The target was a GYD domain-containing protein from Pseudomonadota. Its binding site consisted of a largely hydrophobic helix face, the loop that follows it and a neighbouring stretch of β-sheet.

Target sequence: MALYMTKIKYTADAIKDIAESGSNREEVVRALIEKCGGTLVNFYGMIGQDHHIILITEFDQLSDYMGMVMSGAVGGAVADWKTIQLYTSGDMMSATETYRASKGSYSPPPNN

Starting binder, an 81-residue helical miniprotein: SEEELRKVVKIFLDVVEANFRANGEMDRSEEELIAIGEDFARQAVKFLPDEIMEELGKSREELFQVLKRDLREFIRELKAQ

Predicted structure:
């Protein structure tokens, strides 16, 4: 299970189509993500930013997330797509445990 | 890894085919479909995260050339059906 933040920039034509149709982009995106095997956690628009939408998603497999990326790419509505893999506070705590367990275990080349 | 690369290629080709069928593009010439699919390959490679490219061990240009080559063969087979 991995968390992704995705920033989406729509093309000008796509924004016009959304404005004219009144499309519910959250539900459209939810349907796509579910078809790809993921879950939409949050959907937000951004004010005053170069990208328009932030998604938070969960996917069990990287290949399922890649299917979402590729589906967005071939759909023609996306001008830019940025992916940021996220970690939880629990993951952060696990990382600190790994640090403490491995601390001092690295043996640099000694002057032997 | 080779296995991850094969998965990426298969996902890409499946998405391309689904797009062609959903938009009624199957009647276009082989040449037209190849041109459209190469644009899709260019966008897909652009949008893939750096972490995935690192796992593949490929530059974006290398992946694009693989997708472009396999896409051409795939479309040729698709039109022969």
């Amino acid at each position: 299970m991995a968390l992704y933040m995705t920033k989406i920039k729509y093309t000008a034509d796509a924004i016009k189509d959304i404005a004219e149709s009144g499309s519910n982009r959250e539900e459209v995106v939810r349907a796509l993500i579910e078809k790809c095997g993921g879950t939409l956690v949050n959907f937000y628009g951004m004010i005053g930013q170069d990208h328009h939408i932030i998604l938070i998603t969960e996917f069990d497999q990287l290949s399922d997330y890649m299917g979402m990326v590729m589906s967005g790419a071939v759909g023609g509505a996306v001008a830019d797509w940025k992916t940021i893999q996220l970690y939880t506070s629990g993951d952060m705590m696990s990382a600190t445990e790994t640090y403490r367990a491995s601390k001092g275990s690295y043996s640099p080349p000694p002057n032997n | 890894s080779e296995e991850e690369l094969r998965k990426v290629v298969k996902i890409f080709l499946d998405v391309v085919e689904a797009n062609f069928r959903a938009n009624g593009e199957m009647d276009r010439s082989e040449e037209e479909l190849i041109a459209i699919g190469e644009d899709f390959a260019r966008q897909a490679v652009k949008f893939l995260p750096d972490e995935i490219m690192e796992e593949l061990g490929k530059s974006r240009e290398e992946l694009f050339q693989v997708l472009k080559r396999d896409l051409r063969e795939f479309i040729r087979e698709l039109k022969a059906q």

The binder's first helix initially lay against target S63, M66, M70 and V74. Its second helix and the following loop reached from target M70 to the strand carrying W81 and T83, and its third helix met target L62 and M66. All structures and changes in binding described here were computed, not measured. Each round applied one or two swaps to the parent, meaning the best design up to that point.

## Round 1: K46W

Binder K46, in helix 2, only grazed target A79 and D80. With tryptophan there, predicted affinity was lower, and the starting design remained the parent. The variant could not be placed reliably on the target, so its contacts offered no explanation. One possibility is that the lysine's positive charge was useful near the acidic D80.

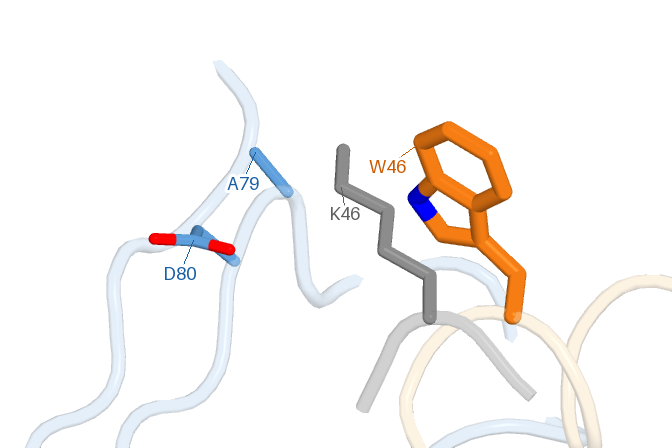
K46W beside target A79 and D80, with the old side chain in gray, the new one in orange and target residues in blue. Each close-up shows one of several predicted models, with close polar atoms joined by dashes; a bond that most other predictions lack is treated as absent in the text.

## Round 2: F40M

F40 in binder helix 2 rested against target V74. Changing it to methionine left predicted affinity about the same, and the swap was not kept. M40 still met V74, while binder Q43 gained contact with target A73 and binder I11 lost target M70. A flexible hydrophobic chain could apparently stand in for the ring.

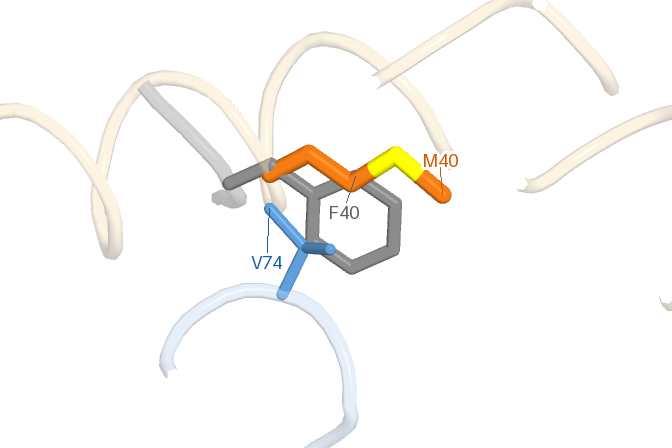
F40M next to target V74.

## Round 3: A44L/K46D

Both helix 2 residues made only glancing contact, binder A44 with target M70 and A73, and K46 with target A79 and D80. The pair was predicted to impair binding and was dropped. No dependable bound structure emerged. Aspartate might have repelled D80, or leucine might have crowded the target helix, but neither swap was tested alone.

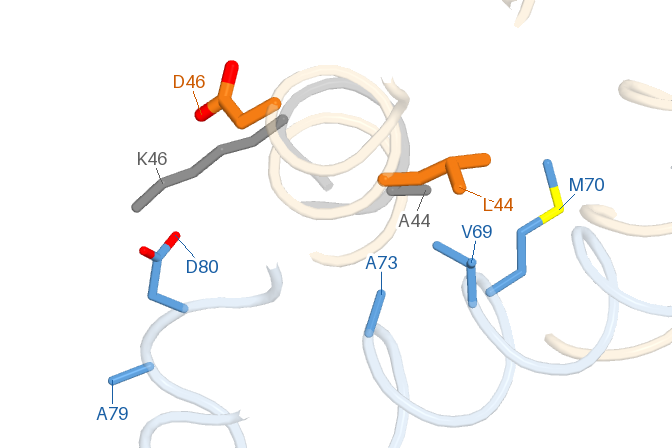
A44L/K46D overlaid on the parent's pose, with target V69, M70, A73, A79 and D80.

## Round 4: F40M/Q43F

Binder F40 contacted target V74, and Q43, one turn along, brushed target A73. The modelled interaction got much weaker, so the parent stayed. The variant's placement was uncertain. Since F40M alone had been neutral, suspicion fell on Q43F, whose rigid, nonpolar ring may have fitted poorly, at least alongside M40.

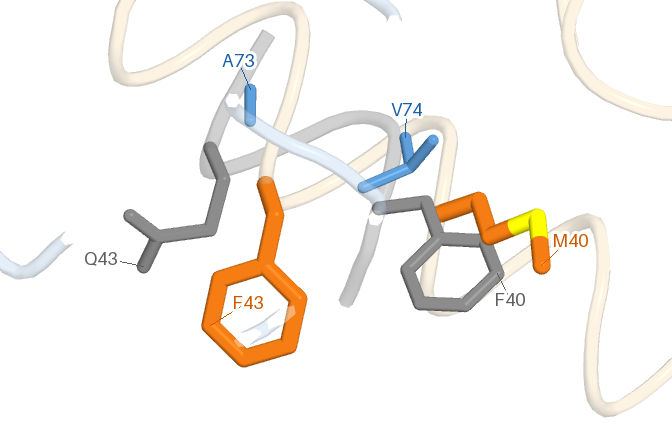
F40M/Q43F near target A73 and V74.

## Round 5: K46F

Phenylalanine replaced the binder lysine that skirted target A79 and D80. This was expected to reduce affinity, and K46 was retained. Without a trustworthy pose the cause stayed open, although every replacement tried here removed a positive charge near D80.

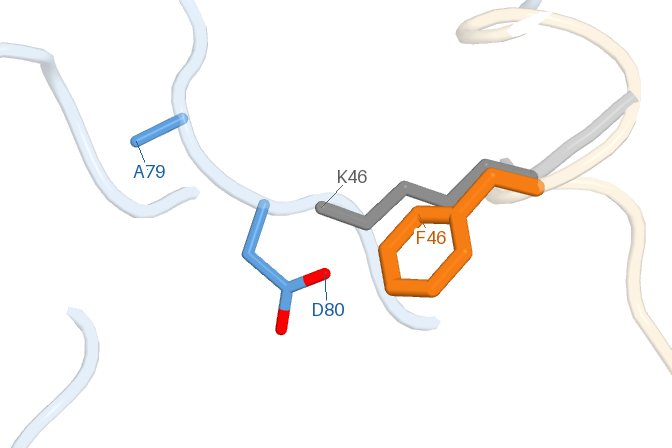
K46F superimposed on the parent's pose beside target A79 and D80.

## Round 6: N19Q/F47Y

N19 in binder helix 1 touched target V74 and hydrogen-bonded to its backbone. F47 in helix 2 nestled among target A73, V78, A79, D80 and W81. Together, the swaps were predicted to destabilize the complex, and neither was kept. The binding geometry was unresolved. Glutamine's extra length could have displaced the hydrogen bond, or tyrosine's hydroxyl could have been costly to bury.

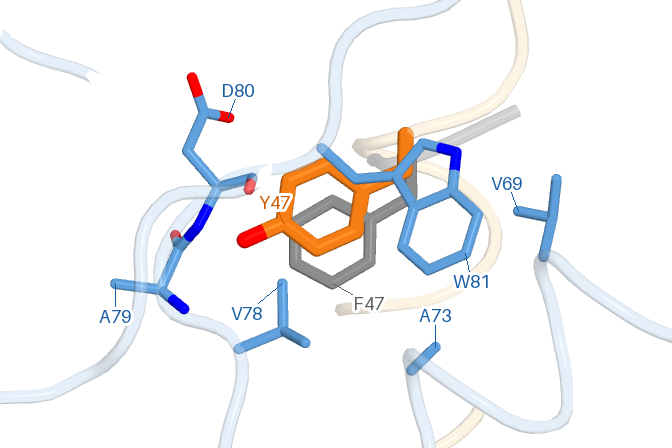
F47Y laid onto the parent's pose among target V69, A73 and V78 to W81.

## Round 7: F40L

Leucine took the place of binder F40, which leaned on target V74. Predicted affinity was lower, leaving the parent unchanged, and no clear pose was obtained. Methionine had been tolerated here, so the likely issue was leucine's shorter, branched shape more than the loss of aromaticity.

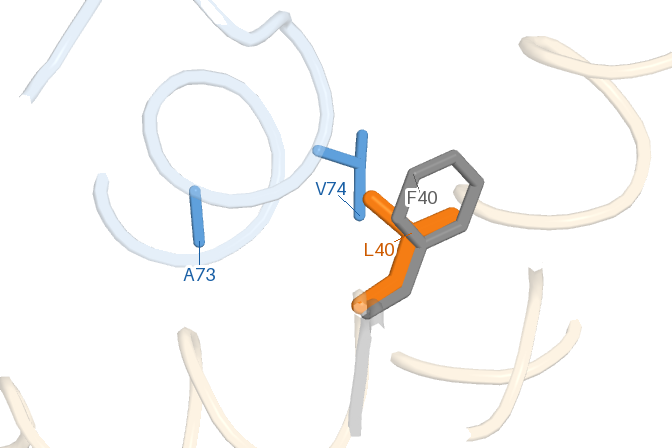
F40L overlaid on the parent's pose near target A73 and V74.

## Round 8: N19Y/F47I

These swaps replaced binder N19, with its hydrogen bond to the target V74 backbone, and binder F47, which lay against target A73 and V78 to W81. The combination was predicted to impair binding and was set aside. The model settled on no convincing arrangement. Losing either the small amide or the broad ring could have been responsible.

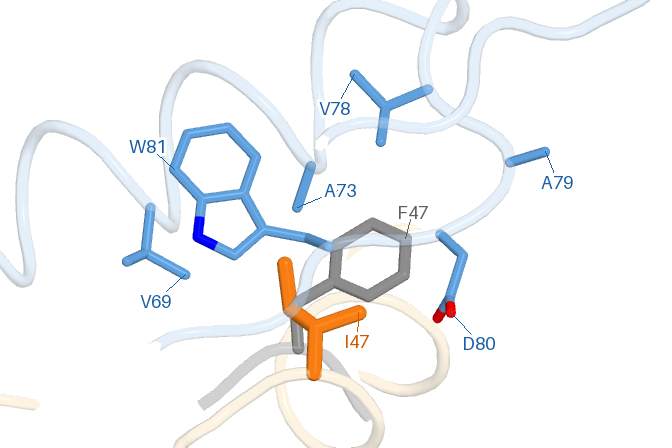
F47I placed on the parent's pose, with target V69, A73 and V78 to W81.

## Round 9: E55V

E55 in binder helix 3 made marginal contact with target L62. With valine the modelled interaction got weaker, so glutamate stayed. There were no reliable contacts to interpret. Valine's β-branched side chain is less suited to a helix, which may have mattered.

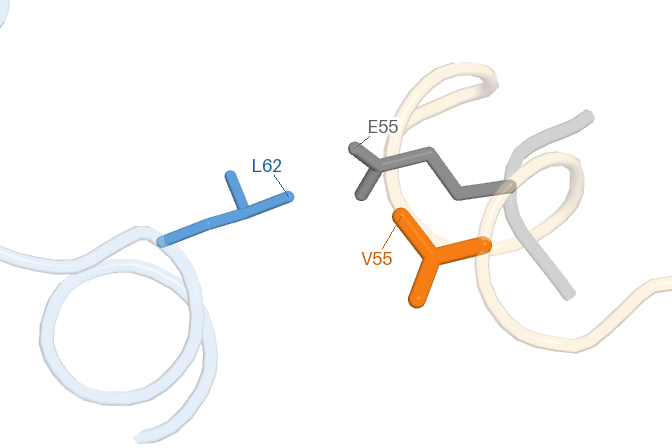
E55V beside target L62.

## Round 10: A44V/I52A

Binder A44 scarcely reached target M70 and A73, whereas I52 in helix 3 sat against target L62 and M66. The pair was expected to enhance affinity, and this variant became the parent.

V44 now pressed on M70, and A52 kept only M66. Elsewhere in the binder, L48 shifted from target M70 to M66 and V69, V8 gained M70, and F12 and V15 lost it. Adding bulk in one place and removing it in another may have let the helices settle more snugly, though the credit could not be divided between the swaps.

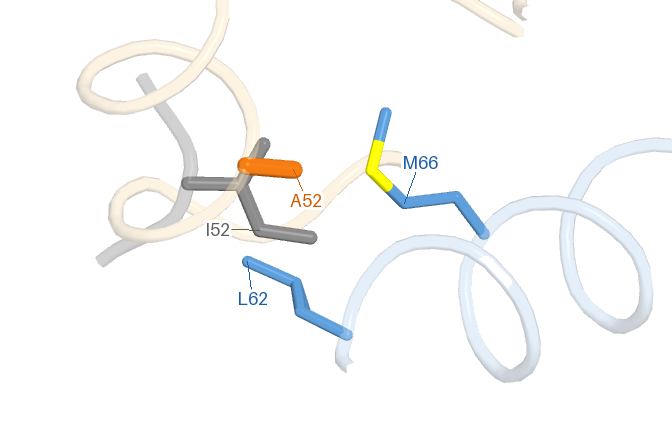
I52A with target L62 and M66.

## Round 11: V15I

In the new parent, V15 of binder helix 1 contacted just target V74. Isoleucine was predicted to stabilize the complex and was carried forward. I15 spanned target M70, S71 and V74, and binder V44 picked up target A73. The additional carbon probably filled space along the target helix while preserving valine's branched, hydrophobic character.

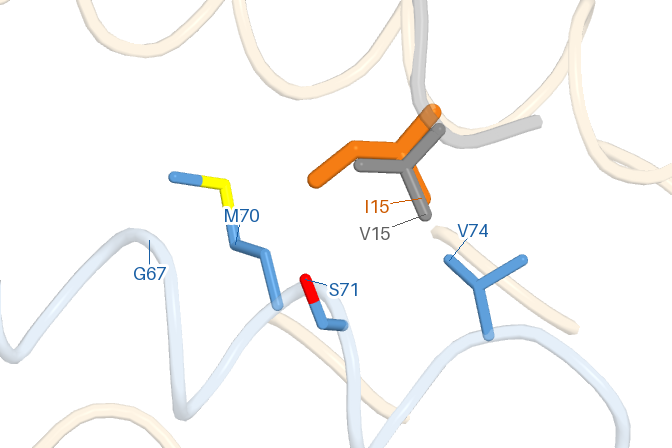
V15I facing target G67, M70, S71 and V74.

## Round 12: E4L

E4, near the beginning of binder helix 1, had no persistent contact with the target. Predicted affinity was higher with leucine, which joined the parent. L4 lay against target S63 and M66, binder K7 formed a hydrogen bond to S63, and binder V8 gained contact with M66. A nonpolar side chain presumably covered the methionine better than a charged one, extending the interface.

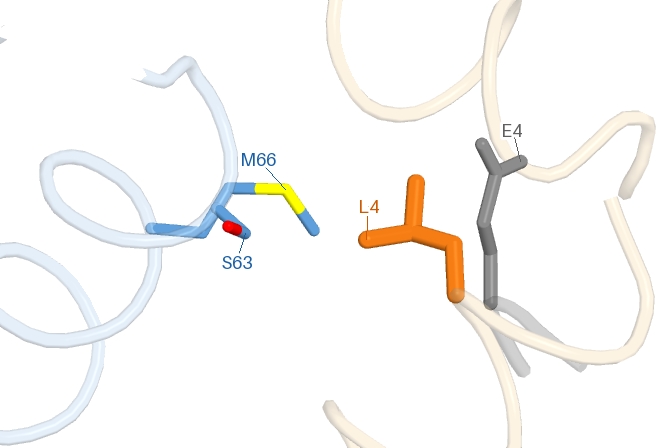
E4L near target S63 and M66.

## Round 13: L4M/L48I

Binder L4 touched target S63 and M66, and L48, in the loop after helix 2, touched target M66 and V69. These swaps were expected to reduce affinity, so both leucines stayed.

M4 traded M66 for target L62, and I48 lost V69. Binder A52 gained L62, but the K7 hydrogen bond disappeared, as did the contacts of binder E55 with L62 and binder L56 with M66. Poorer coverage of M66 and V69 was a plausible cause.

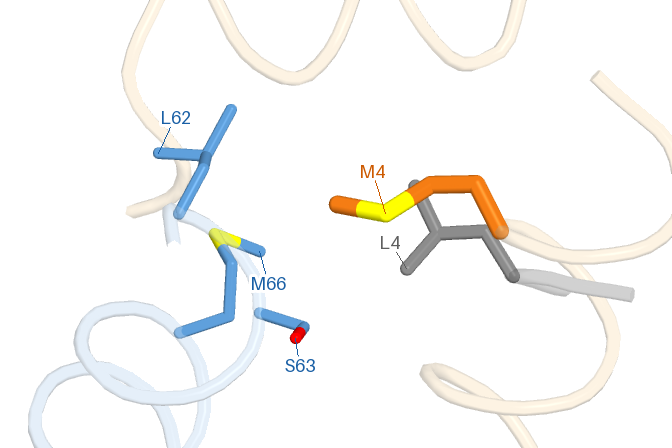
L4M with target L62, S63 and M66.

## Round 14: F47L

Binder F47 bridged target A73 and the segment from V78 to W81. When it alone was changed to leucine, the modelled interaction got far weaker, and the swap was discarded. The variant had no well-defined position on the target. Leucine probably lacked the reach and flat surface needed to fill the space between helix and strand.

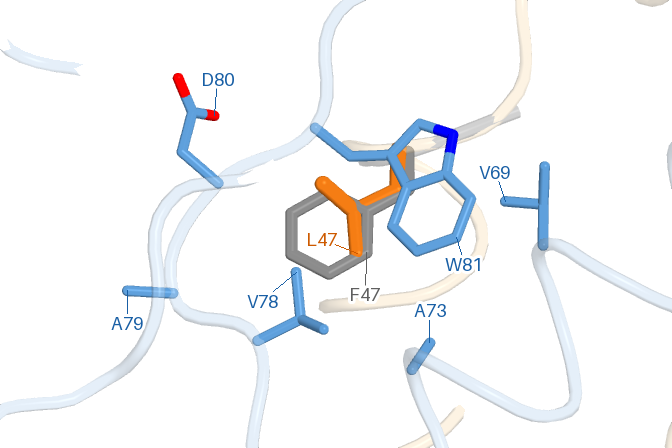
F47L among target V69, A73 and V78 to W81.

## Round 15: K7W/K68Q

K7 in binder helix 1 touched and hydrogen-bonded to target S63, while K68 in helix 4 made no lasting target contact. The pair was predicted to improve binding, and both swaps entered the parent.

W7 gave up the hydrogen bond but lay across S63 and target M70. Binder P49 gained target Y65, binder E51 gained target L62, and binder V8 lost target M66. The indole's coverage of M70 offered a reasonable explanation, but Q68, though still off the interface, could also have contributed.

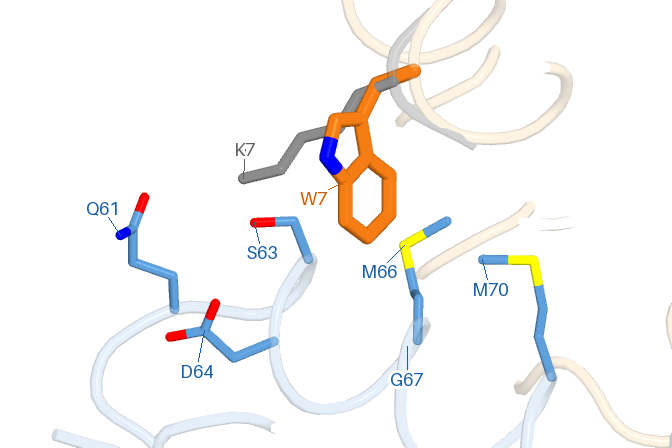
K7W alongside target S63, M66, G67 and M70.

## Round 16: I11L/F47M

I11 in binder helix 1 rested on target M70, and binder F47 still sat between target A73 and V78 to W81. Predicted affinity was much lower, and the parent was retained. L11 kept M70, but M47 lost target A79. Binder I15, F40 and L56 also lost target S71, G75 and M66, respectively. This loosening fitted a need for the ring at position 47, although I11L may have shared the blame.

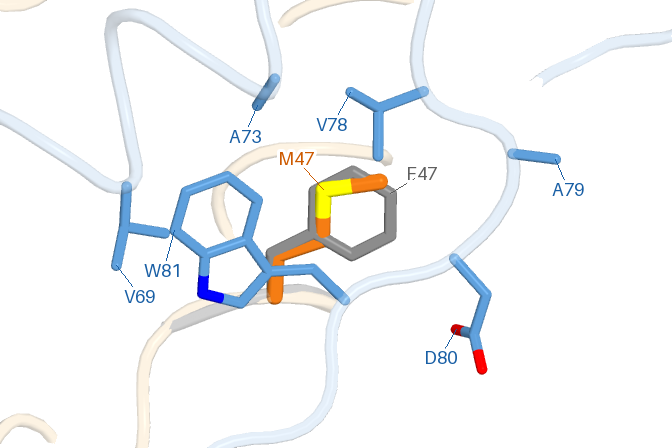
F47M with target V69, A73 and V78 to W81.

## Round 17: V8D/I15M

In binder helix 1, V8 met target M70, and I15 met target M70, S71 and V74. The swaps were predicted to destabilize the complex severely and were not adopted. Both new residues kept those partners, though binder W7 lost M70 and binder E51 lost target L62. Such modest changes hardly explained the size of the drop. Burying aspartate's charge against methionine may have been costly, but it was not tested apart from I15M.

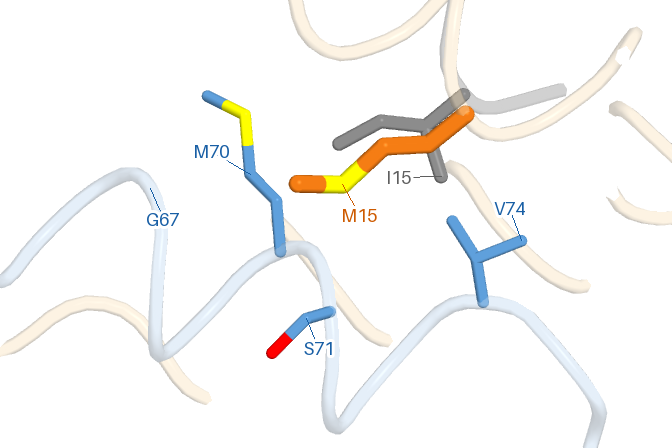
I15M beside target G67, M70, S71 and V74.

## Round 18: P49T

P49, in the binder loop between helices 2 and 3, contacted target Y65 and T83. Threonine was expected to reduce affinity sharply, so proline stayed. No credible bound arrangement was found. Proline may have both supplied a nonpolar surface and restrained the backbone that positioned binder F47 and L48.

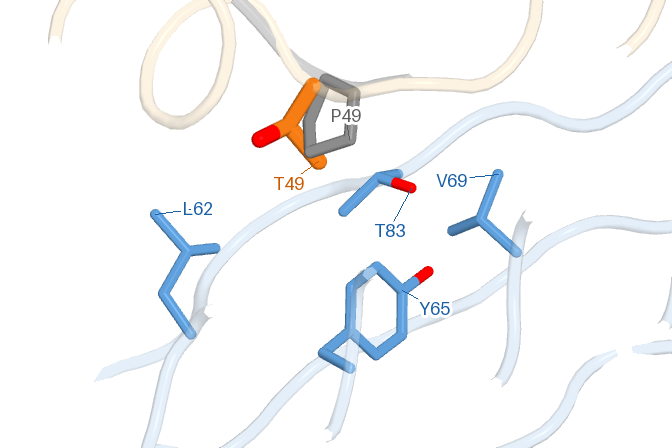
P49T overlaid on the parent's pose, with target L62, Y65, V69 and T83.

## The final design and what the predictions favored

The best design was the one from round 15, carrying E4L/K7W/V15I/A44V/I52A/K68Q. Its predicted affinity was far higher than that of the starting binder.

Final sequence: SEELLRWVVKIFLDIVEANFRANGEMDRSEEELIAIGEDFARQVVKFLPDEAMEELGKSREELFQVLQRDLREFIRELKAQ

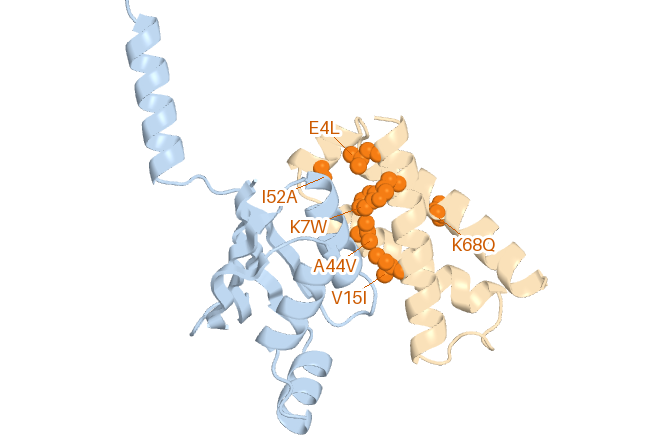
The whole final complex, with the target in pale blue, the binder in pale orange and side chains that differ from the start as orange spheres.

The predictions favored continuous hydrophobic coverage of target M66, M70 and V74. On binder helix 1, that meant leucine at 4 and isoleucine at 15, each supported by a single swap, with W7, V8 and I11 gathered around M70. Valine at 44 and the small alanine at 52 were favored as a pair, with binder L48 covering target M66 and V69. Against V74, binder position 40 accepted phenylalanine or methionine, while leucine fared worse.

Toward the target strand, the preference was for phenylalanine at binder position 47 and proline at 49, where single replacements brought large predicted losses. At the rim, the models favored keeping the polar binder residues K46 and E55 and, on the less direct evidence of paired swaps, N19 and Q43. The changes they argued against were an aliphatic residue at 47, loss of the loop proline, aromatic rings at 46 and probably 43, and, most likely, a negative charge at 8 facing target M70.